Minibinder variants against V1 ATPase subunit H

A tryptophan near the end of the target chain marked one edge of a mostly helical site, where nonpolar side chains lay among charged ones. The target was an ATPase V1 complex subunit H C-terminal domain-containing protein from Stramenopiles.

Target sequence: MTRWEVYKNEVESGHLQWGSTHTEAFFKENARMIEGSDGDFHLLKVLIALLSNHDEEVAAVACYDIGEFVRHYPNGRAIAKRLGAKDVVMPLIEHENVELQRHALQCVSKIMVNNWEYVK

Starting binder: SAEERYLSALLNILKLLIKVENGVPGKKEYLDEAFEYFKIFAPAKFGPDADFTDAELREHLLDFADWVIN

Predicted structure:
Amino acid sequence: MTRWEVYKNEVESGHLQWGSTHTEAFFKENARMIEGSDGDFHLLKVLIALLSNHDEEVAAVACYDIGEFVRHYPNGRAIAKRLGAKDVVMPLIEHENVELQRHALQCVSKIMVNNWEYVK
Amino acid sequence: SAEERYLSALLNILKLLIKVENGVPGKKEYLDEAFEYFKIFAPAKFGPDADFTDAELREHLLDFADWVIN
């Protein structure tokens, strides 16, 4: 299986965990694939749903992936906002889990900032 | 780290803007406090070489607040 197929299968399973497909390098190469063949952004919708997962690592990985999609996909900010990502991530910025809170803040910053290239 | 400073400033801005949105008394004071954090955050948003007057940064804060709310 390709690295993309591994990623797609992981996201669709809902059992996200940190690994080599949850990195800047992966999204730099693969963000376009998230559009999907139908142009419906199915995997992005799944990631947004996973922000509410009871497993805080799943939610944190979802925050990261949404943020990296936004950074590397043309007009990704508008797409993520239209699909409701901002409204779901926003409550997480005060979450009791520190790692989830940090990833939520990073995600929010990537959705809000037009050119986040300055802060890596 | 610089990232930690910027994210901390962002968190404080967002908390203060939520209070303003909810109509809590003291709106001007909350916006003034948010502006001080926005000055800390601005390099992350606009780059370290951006040179805005306070008036220009306040306009950017208001645009940012509108985006947050809508």

The structures and binding effects are a prediction model's guesses, presumably sensible ones, and none was measured.

The 70-residue binder had three helices. Helix 1 lay against target M90, I93, L105 and S109, helix 2 reached target W116, and helix 3 met target K81, K86, I111 and M112. Every residue numbered above 70 belonged to the target. Each mutant was made from the template, meaning the best binder so far, and compared with it.

1. L14->K replaced a helix 1 leucine that rested on target M90 and I93. The mutant was a far poorer predicted binder, and the leucine was kept. No reliable complex emerged, probably because a charge was costly to bury against these nonpolar side chains.

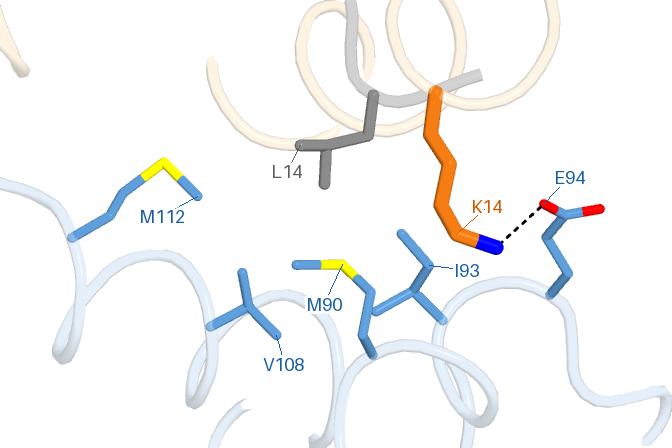
L14->K beside target M90, I93 and V108, with the old side chain gray, the new one orange and target residues blue. The close-ups each come from a single predicted structure, whose polar contacts are dashed; the text counts only contacts that most of the models share.

2. Y6->E in helix 1 came with E56->I and H60->V in helix 3. Y6 had leaned on target V119, while the other two had no stable partner. Expected to be a much stronger binder, this mutant became the template. The binder shifted: V60 met target W116, E6 grazed S109, and I56 made no lasting contact. Binder E3 gained a salt bridge to R102, and L14 and I18 reached V108 and M90, although P48 and W67 lost contacts. A better seating of helix 1 may explain the gain, which could not be assigned to any one substitution.

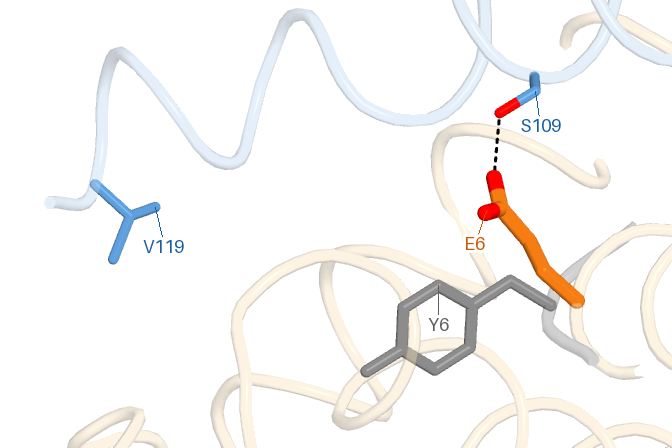
Y6->E with target S109 and V119.

3. L11->Y changed a helix 1 leucine that touched target I93, E94 and L105. The substitution was predicted to be very helpful and was carried forward. The tyrosine gave up L105 but still covered I93 and E94 and added a hydrogen bond to E94, while binder L57 reached W116. A ring tipped with a hydroxyl plausibly suited this border between nonpolar and acidic surface.

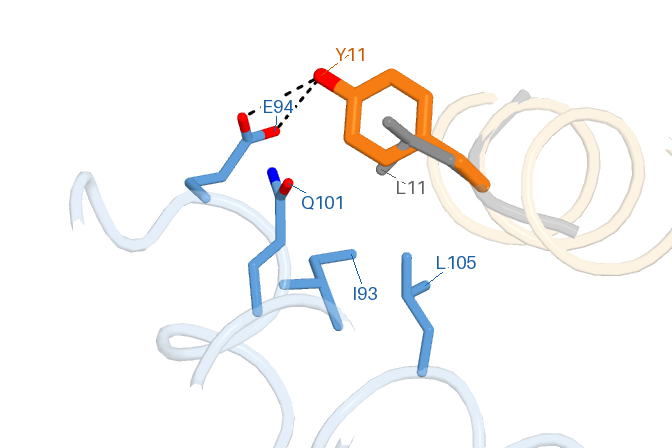
L11->Y among target I93, E94, Q101 and L105.

4. F38->T shortened a helix 2 side chain that lay on target M112 and W116. The result was expected to be a much weaker binder and was set aside. It could not be placed on the target with confidence. In this template, with valine at binder position 60, the ring may have been needed to fill the space beside W116.

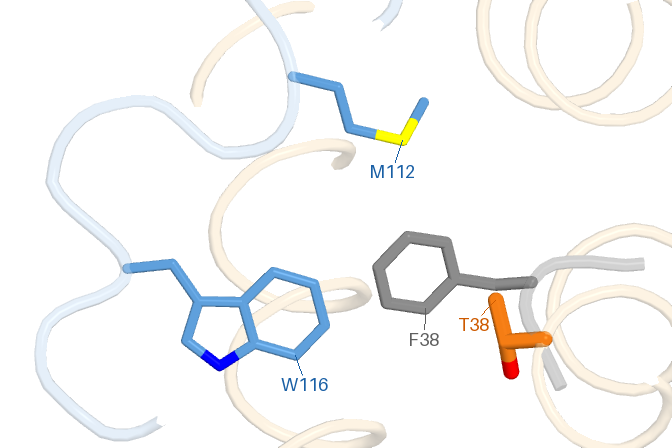
F38->T overlaid on the template's pose, with target M112 and W116.

5. L14->M, K45->H and F52->N altered helix 1, helix 2 and a loop. L14 had contacted target M90, I93 and V108, K45 had hydrogen-bonded to S109 and touched V113, and F52 had rested on W116. Together they were predicted to be very harmful. M14 kept the leucine's partners, but H45 only brushed the target and N52 lost hold of W116. The latter two therefore seemed the likelier causes, though neither was tested alone.

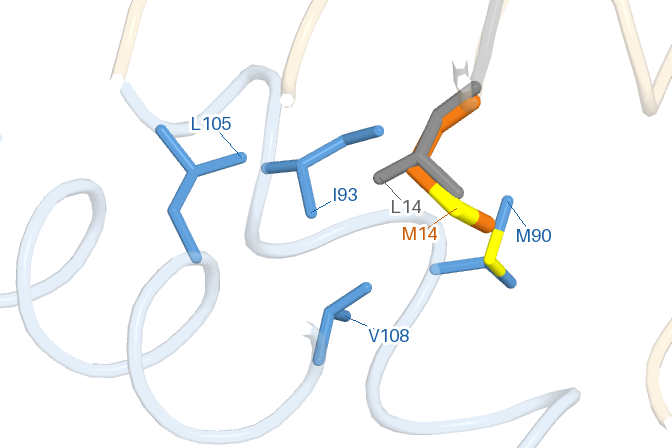
L14->M with target M90, I93, L105 and V108.

6. E59->Q removed a helix 3 charge that had no persistent target contact. This gave a far poorer predicted binder. Q59 settled against target W116, while binder F38 lost W116, E6 lost a hydrogen bond to S109, and L7 lost Q106. The new contact may have come at the expense of better ones.

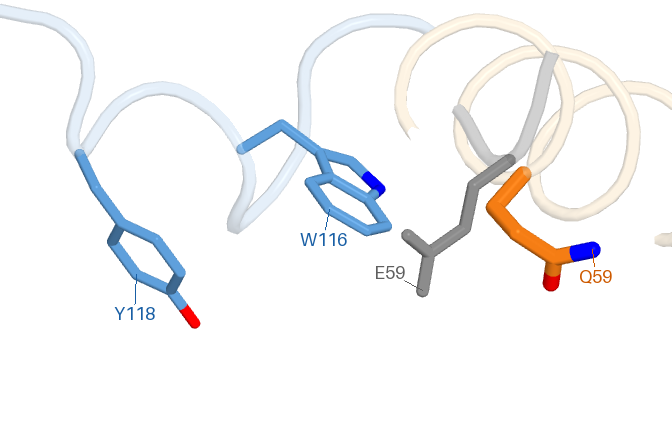
E59->Q near target W116 and Y118.

7. E3->Q, L7->Y and Y11->N all fell in helix 1. E3 had bonded to target R102 and Q106, L7 had touched L105 and Q106, and Y11 had held I93 and E94. The mutant was expected to be a far weaker binder. Y7 kept the leucine's partners and added R102, but Q3 disengaged, N11 only skimmed the surface, and binder K15 lost its salt bridge to E94. The lost polar pairs and ring contact probably outweighed anything Y7 offered.

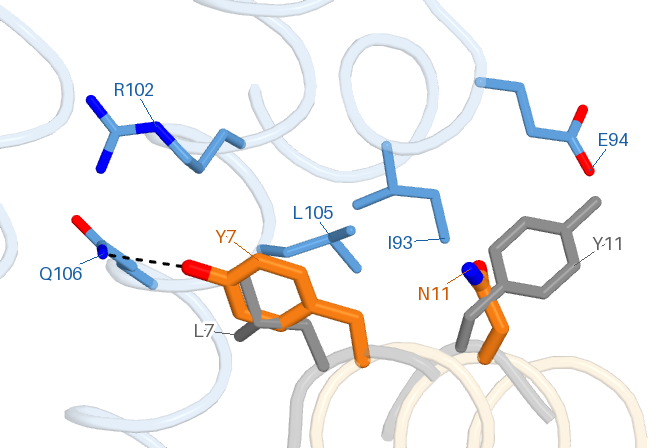
L7->Y and Y11->N with target I93, E94, R102, L105 and Q106.

8. K45->Y replaced the helix 2 lysine that hydrogen-bonded to target S109 and lay against V113. It was predicted to be very harmful. The tyrosine kept both interactions and added Y118, so its own contacts did not explain the result. Binder E6, I13 and F38 lost their contacts with S109, M112 and W116, respectively, suggesting that the bulky ring disturbed the surrounding fit.

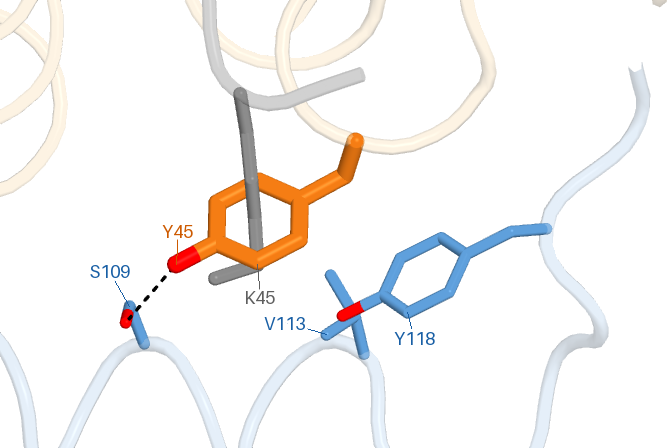
K45->Y beside target S109, V113 and Y118.

9. K28->E in helix 2 accompanied V60->K and V68->K in helix 3. K28 had no regular partner, V60 touched target W116, and V68 had a backbone hydrogen bond to K86. A much poorer predicted binder resulted, with no dependable placement. Two added lysines may have been unwelcome on a helix facing target R77, K81 and K86, but their effects were not separated from that of E28.

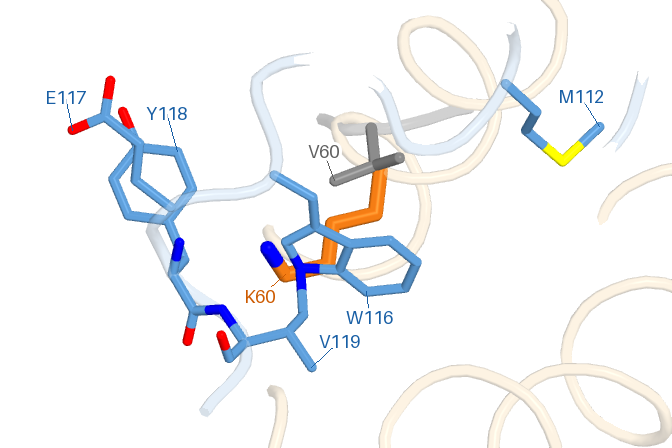
V60->K overlaid on the template's pose, with target M112, W116 and V119.

10. K15->N in helix 1 was combined with W67->D and N70->W at the binder's C-terminal end. K15 had paired with target E94, W67 had lain among R77, K81, K86 and I111, and both W67 and N70 had backbone hydrogen bonds to K81. The set was predicted to be severely harmful, and the binding arrangement became uncertain. Losing the broad ring of W67 was a plausible cause, as was losing the salt bridge.

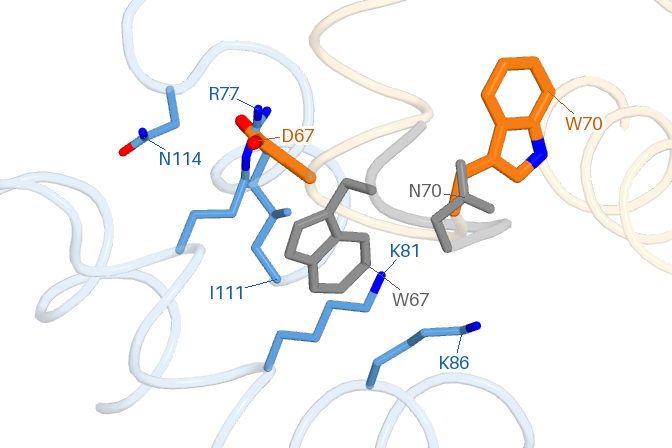
W67->D and N70->W overlaid on the template's pose, with target R77, K81, K86 and I111.

11. E3->L in helix 1 joined D66->L and V68->G in helix 3. E3 had bonded to target R102 and Q106, D66 had grazed K81, and V68 had its backbone bond to K86. This mutant was expected to be a much weaker binder. No trustworthy complex was obtained. Removing two acids near basic target residues could have contributed, and glycine may have loosened the helix end.

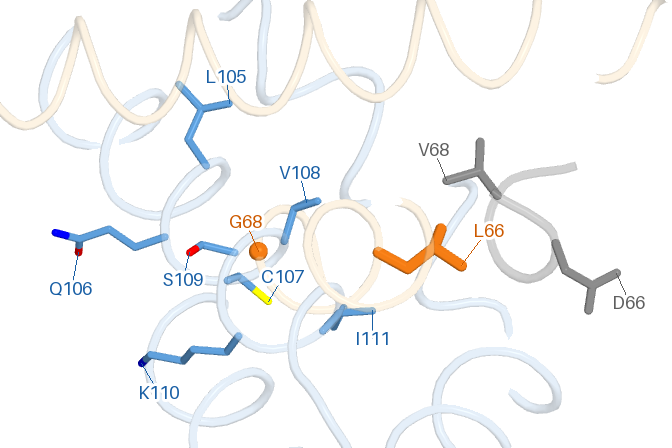
V68->G and D66->L overlaid on the template's pose, with target L105 through I111.

12. Y11->M exchanged the helix 1 tyrosine that covered target I93 and hydrogen-bonded to E94. The mutant was a poorer predicted binder, so tyrosine stayed. Methionine touched I93, E94 and L105, as leucine once had, but made no hydrogen bond. This supported the idea that the tyrosine's hydroxyl, and perhaps its ring, offered more than an aliphatic chain could.

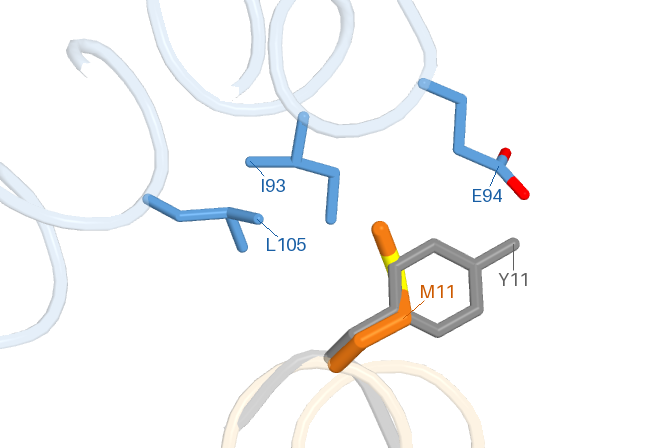
Y11->M with target I93, E94 and L105.

13. E59->I put a nonpolar side chain at a helix 3 position that had no settled target partner. The substitution was predicted to be very harmful. Like glutamine, isoleucine met target W116, and this time both binder F38 and F52 lost that residue, while E6 lost S109. Glutamate may have served by staying clear of W116, or through its negative charge.

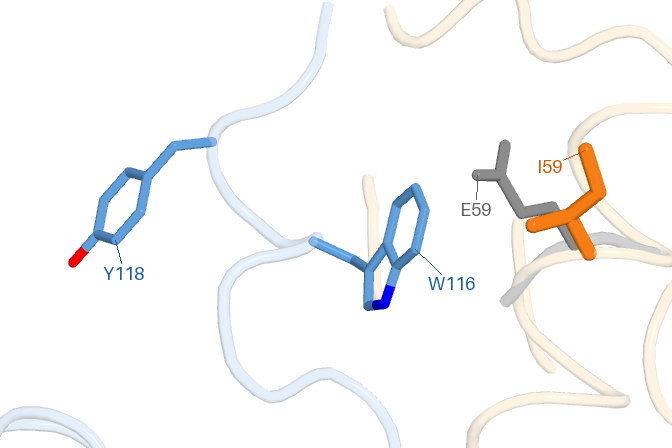
E59->I near target W116 and Y118.

14. F38->T in helix 2, D51->G in the loop and V60->H in helix 3 were made together. F38 had touched target M112 and W116, V60 had touched W116, and D51 had no stable contact. The mutant was a better predicted binder and became the template. T38 and G51 only brushed the target, but the restored H60 lay on W116 and V119 and hydrogen-bonded to the V119 backbone, and binder F41 gained W116. Since F38->T alone had fared badly, H60, a more flexible loop or both probably compensated for the missing ring.

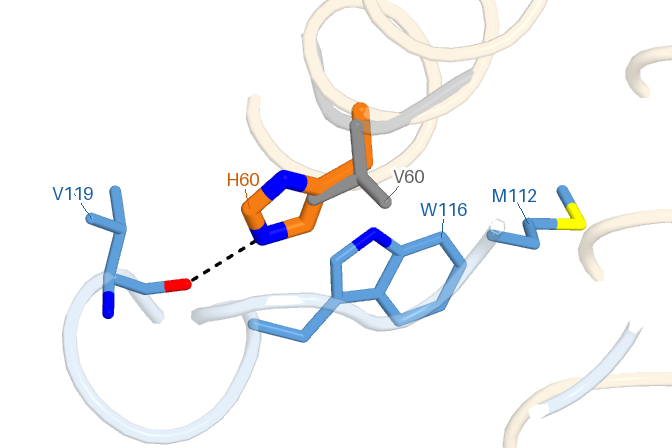
V60->H with target M112, W116 and V119.

15. S8->K, H60->K and V68->K added lysines to helices 1 and 3. S8 had no consistent contact, H60 held target W116 and V119, and V68 had its backbone bond to K86. The combination was expected to be a far weaker binder and could not be positioned reliably. It shared K60 and K68 with mutant 9, which cast suspicion on that pair without distinguishing between them.

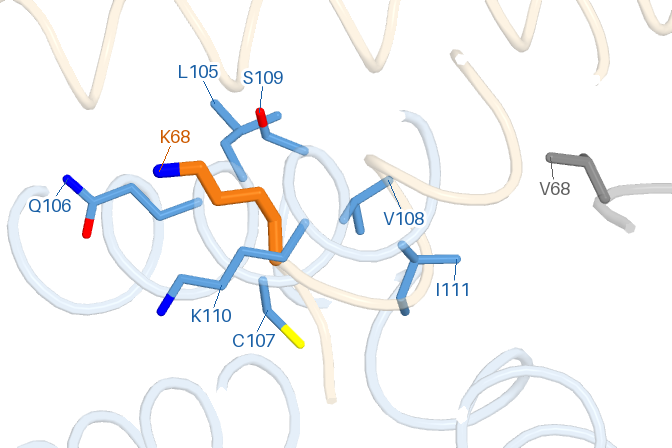
V68->K overlaid on the template's pose, with target L105 through I111.

16. D63->M replaced a helix 3 aspartate that formed a salt bridge with target R77. This single change was predicted to be very harmful, leaving no credible bound arrangement. Methionine could not pair with arginine in the same way, so the salt bridge had probably helped anchor the helix.

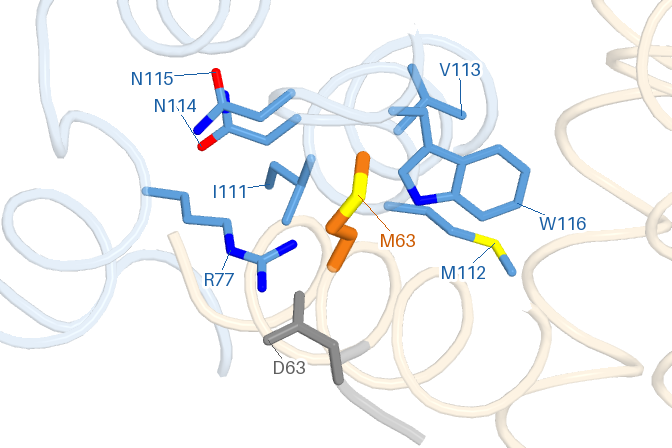
D63->M overlaid on the template's pose, with target R77, M112 and W116.

17. L14->A in helix 1 came with L57->D and D63->Y in helix 3. L14 had sat against target M90, I93 and V108, L57 against W116, and D63 had paired with R77. The outcome was a far poorer predicted binder whose position was unresolved. Any of the three could have been responsible, since they shrank a nonpolar anchor, put a charge beside W116 and removed a salt bridge.

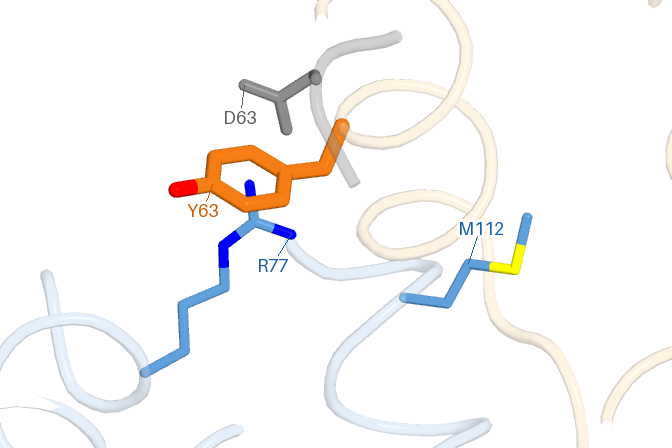
D63->Y overlaid on the template's pose, with target R77 and M112.

18. F64->S exchanged a helix 3 ring that rested on target V108 and M112. The mutant was expected to be a much weaker binder. Serine still touched M112 and hydrogen-bonded to W116, but both it and binder L10 lost V108, and I18 lost M90. The new bond, even with fresh contacts from L7 and L10, apparently could not replace the ring's nonpolar bulk.

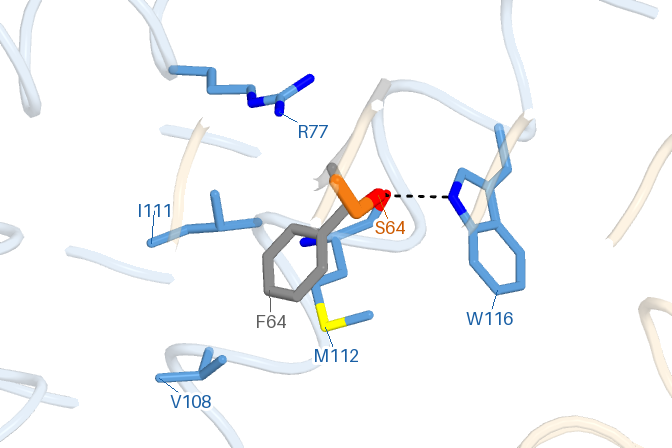
F64->S among target V108, I111, M112 and W116.

Mutant 14 was the best design overall and a far better predicted binder than the start. It carried Y6->E, L11->Y, F38->T, D51->G and E56->I, with position 60 back at histidine.

Final binder: SAEERELSALYNILKLLIKVENGVPGKKEYLDEAFEYTKIFAPAKFGPDAGFTDAILREHLLDFADWVIN

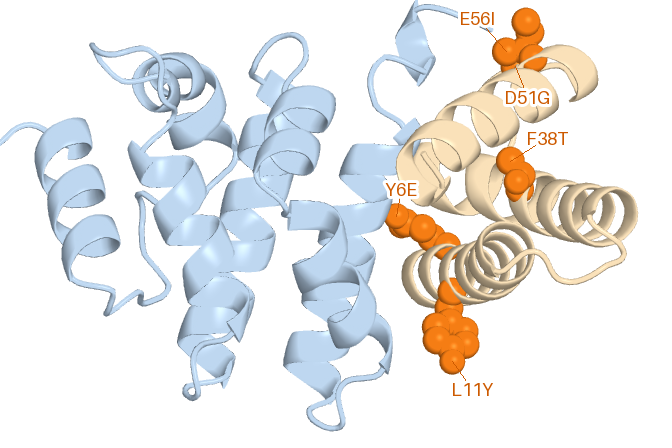
The final complex, with the target pale blue, the binder pale orange and side chains that differ from the start as orange spheres.

The predictions favored a nonpolar center, with binder L7, L10, L14, I18 and F64 covering target M90, I93, L105, V108 and M112. At position 11, tyrosine, able to hydrogen-bond to target E94, was preferred over leucine or methionine. Complementary charges bordered this center: binder E3, K15, E21 and D63 paired with target R102, E94, K86 and R77, respectively, though only D63 was tested alone. Binder W67 spread its ring among the basic residues by target I111. Target W116 was surrounded by binder F41, F46, F52, L57 and H60, and the need for a ring at position 38 depended on the accompanying substitutions.

The predictions disfavored lysine at binder position 14, a small polar residue at 64, tyrosine in place of K45, and loss of the acids at 59 or 63. Mutants with lysines at both 60 and 68 also ranked poorly. Extra contacts at 45 or 59 brought no predicted benefit when established ones were lost along the way.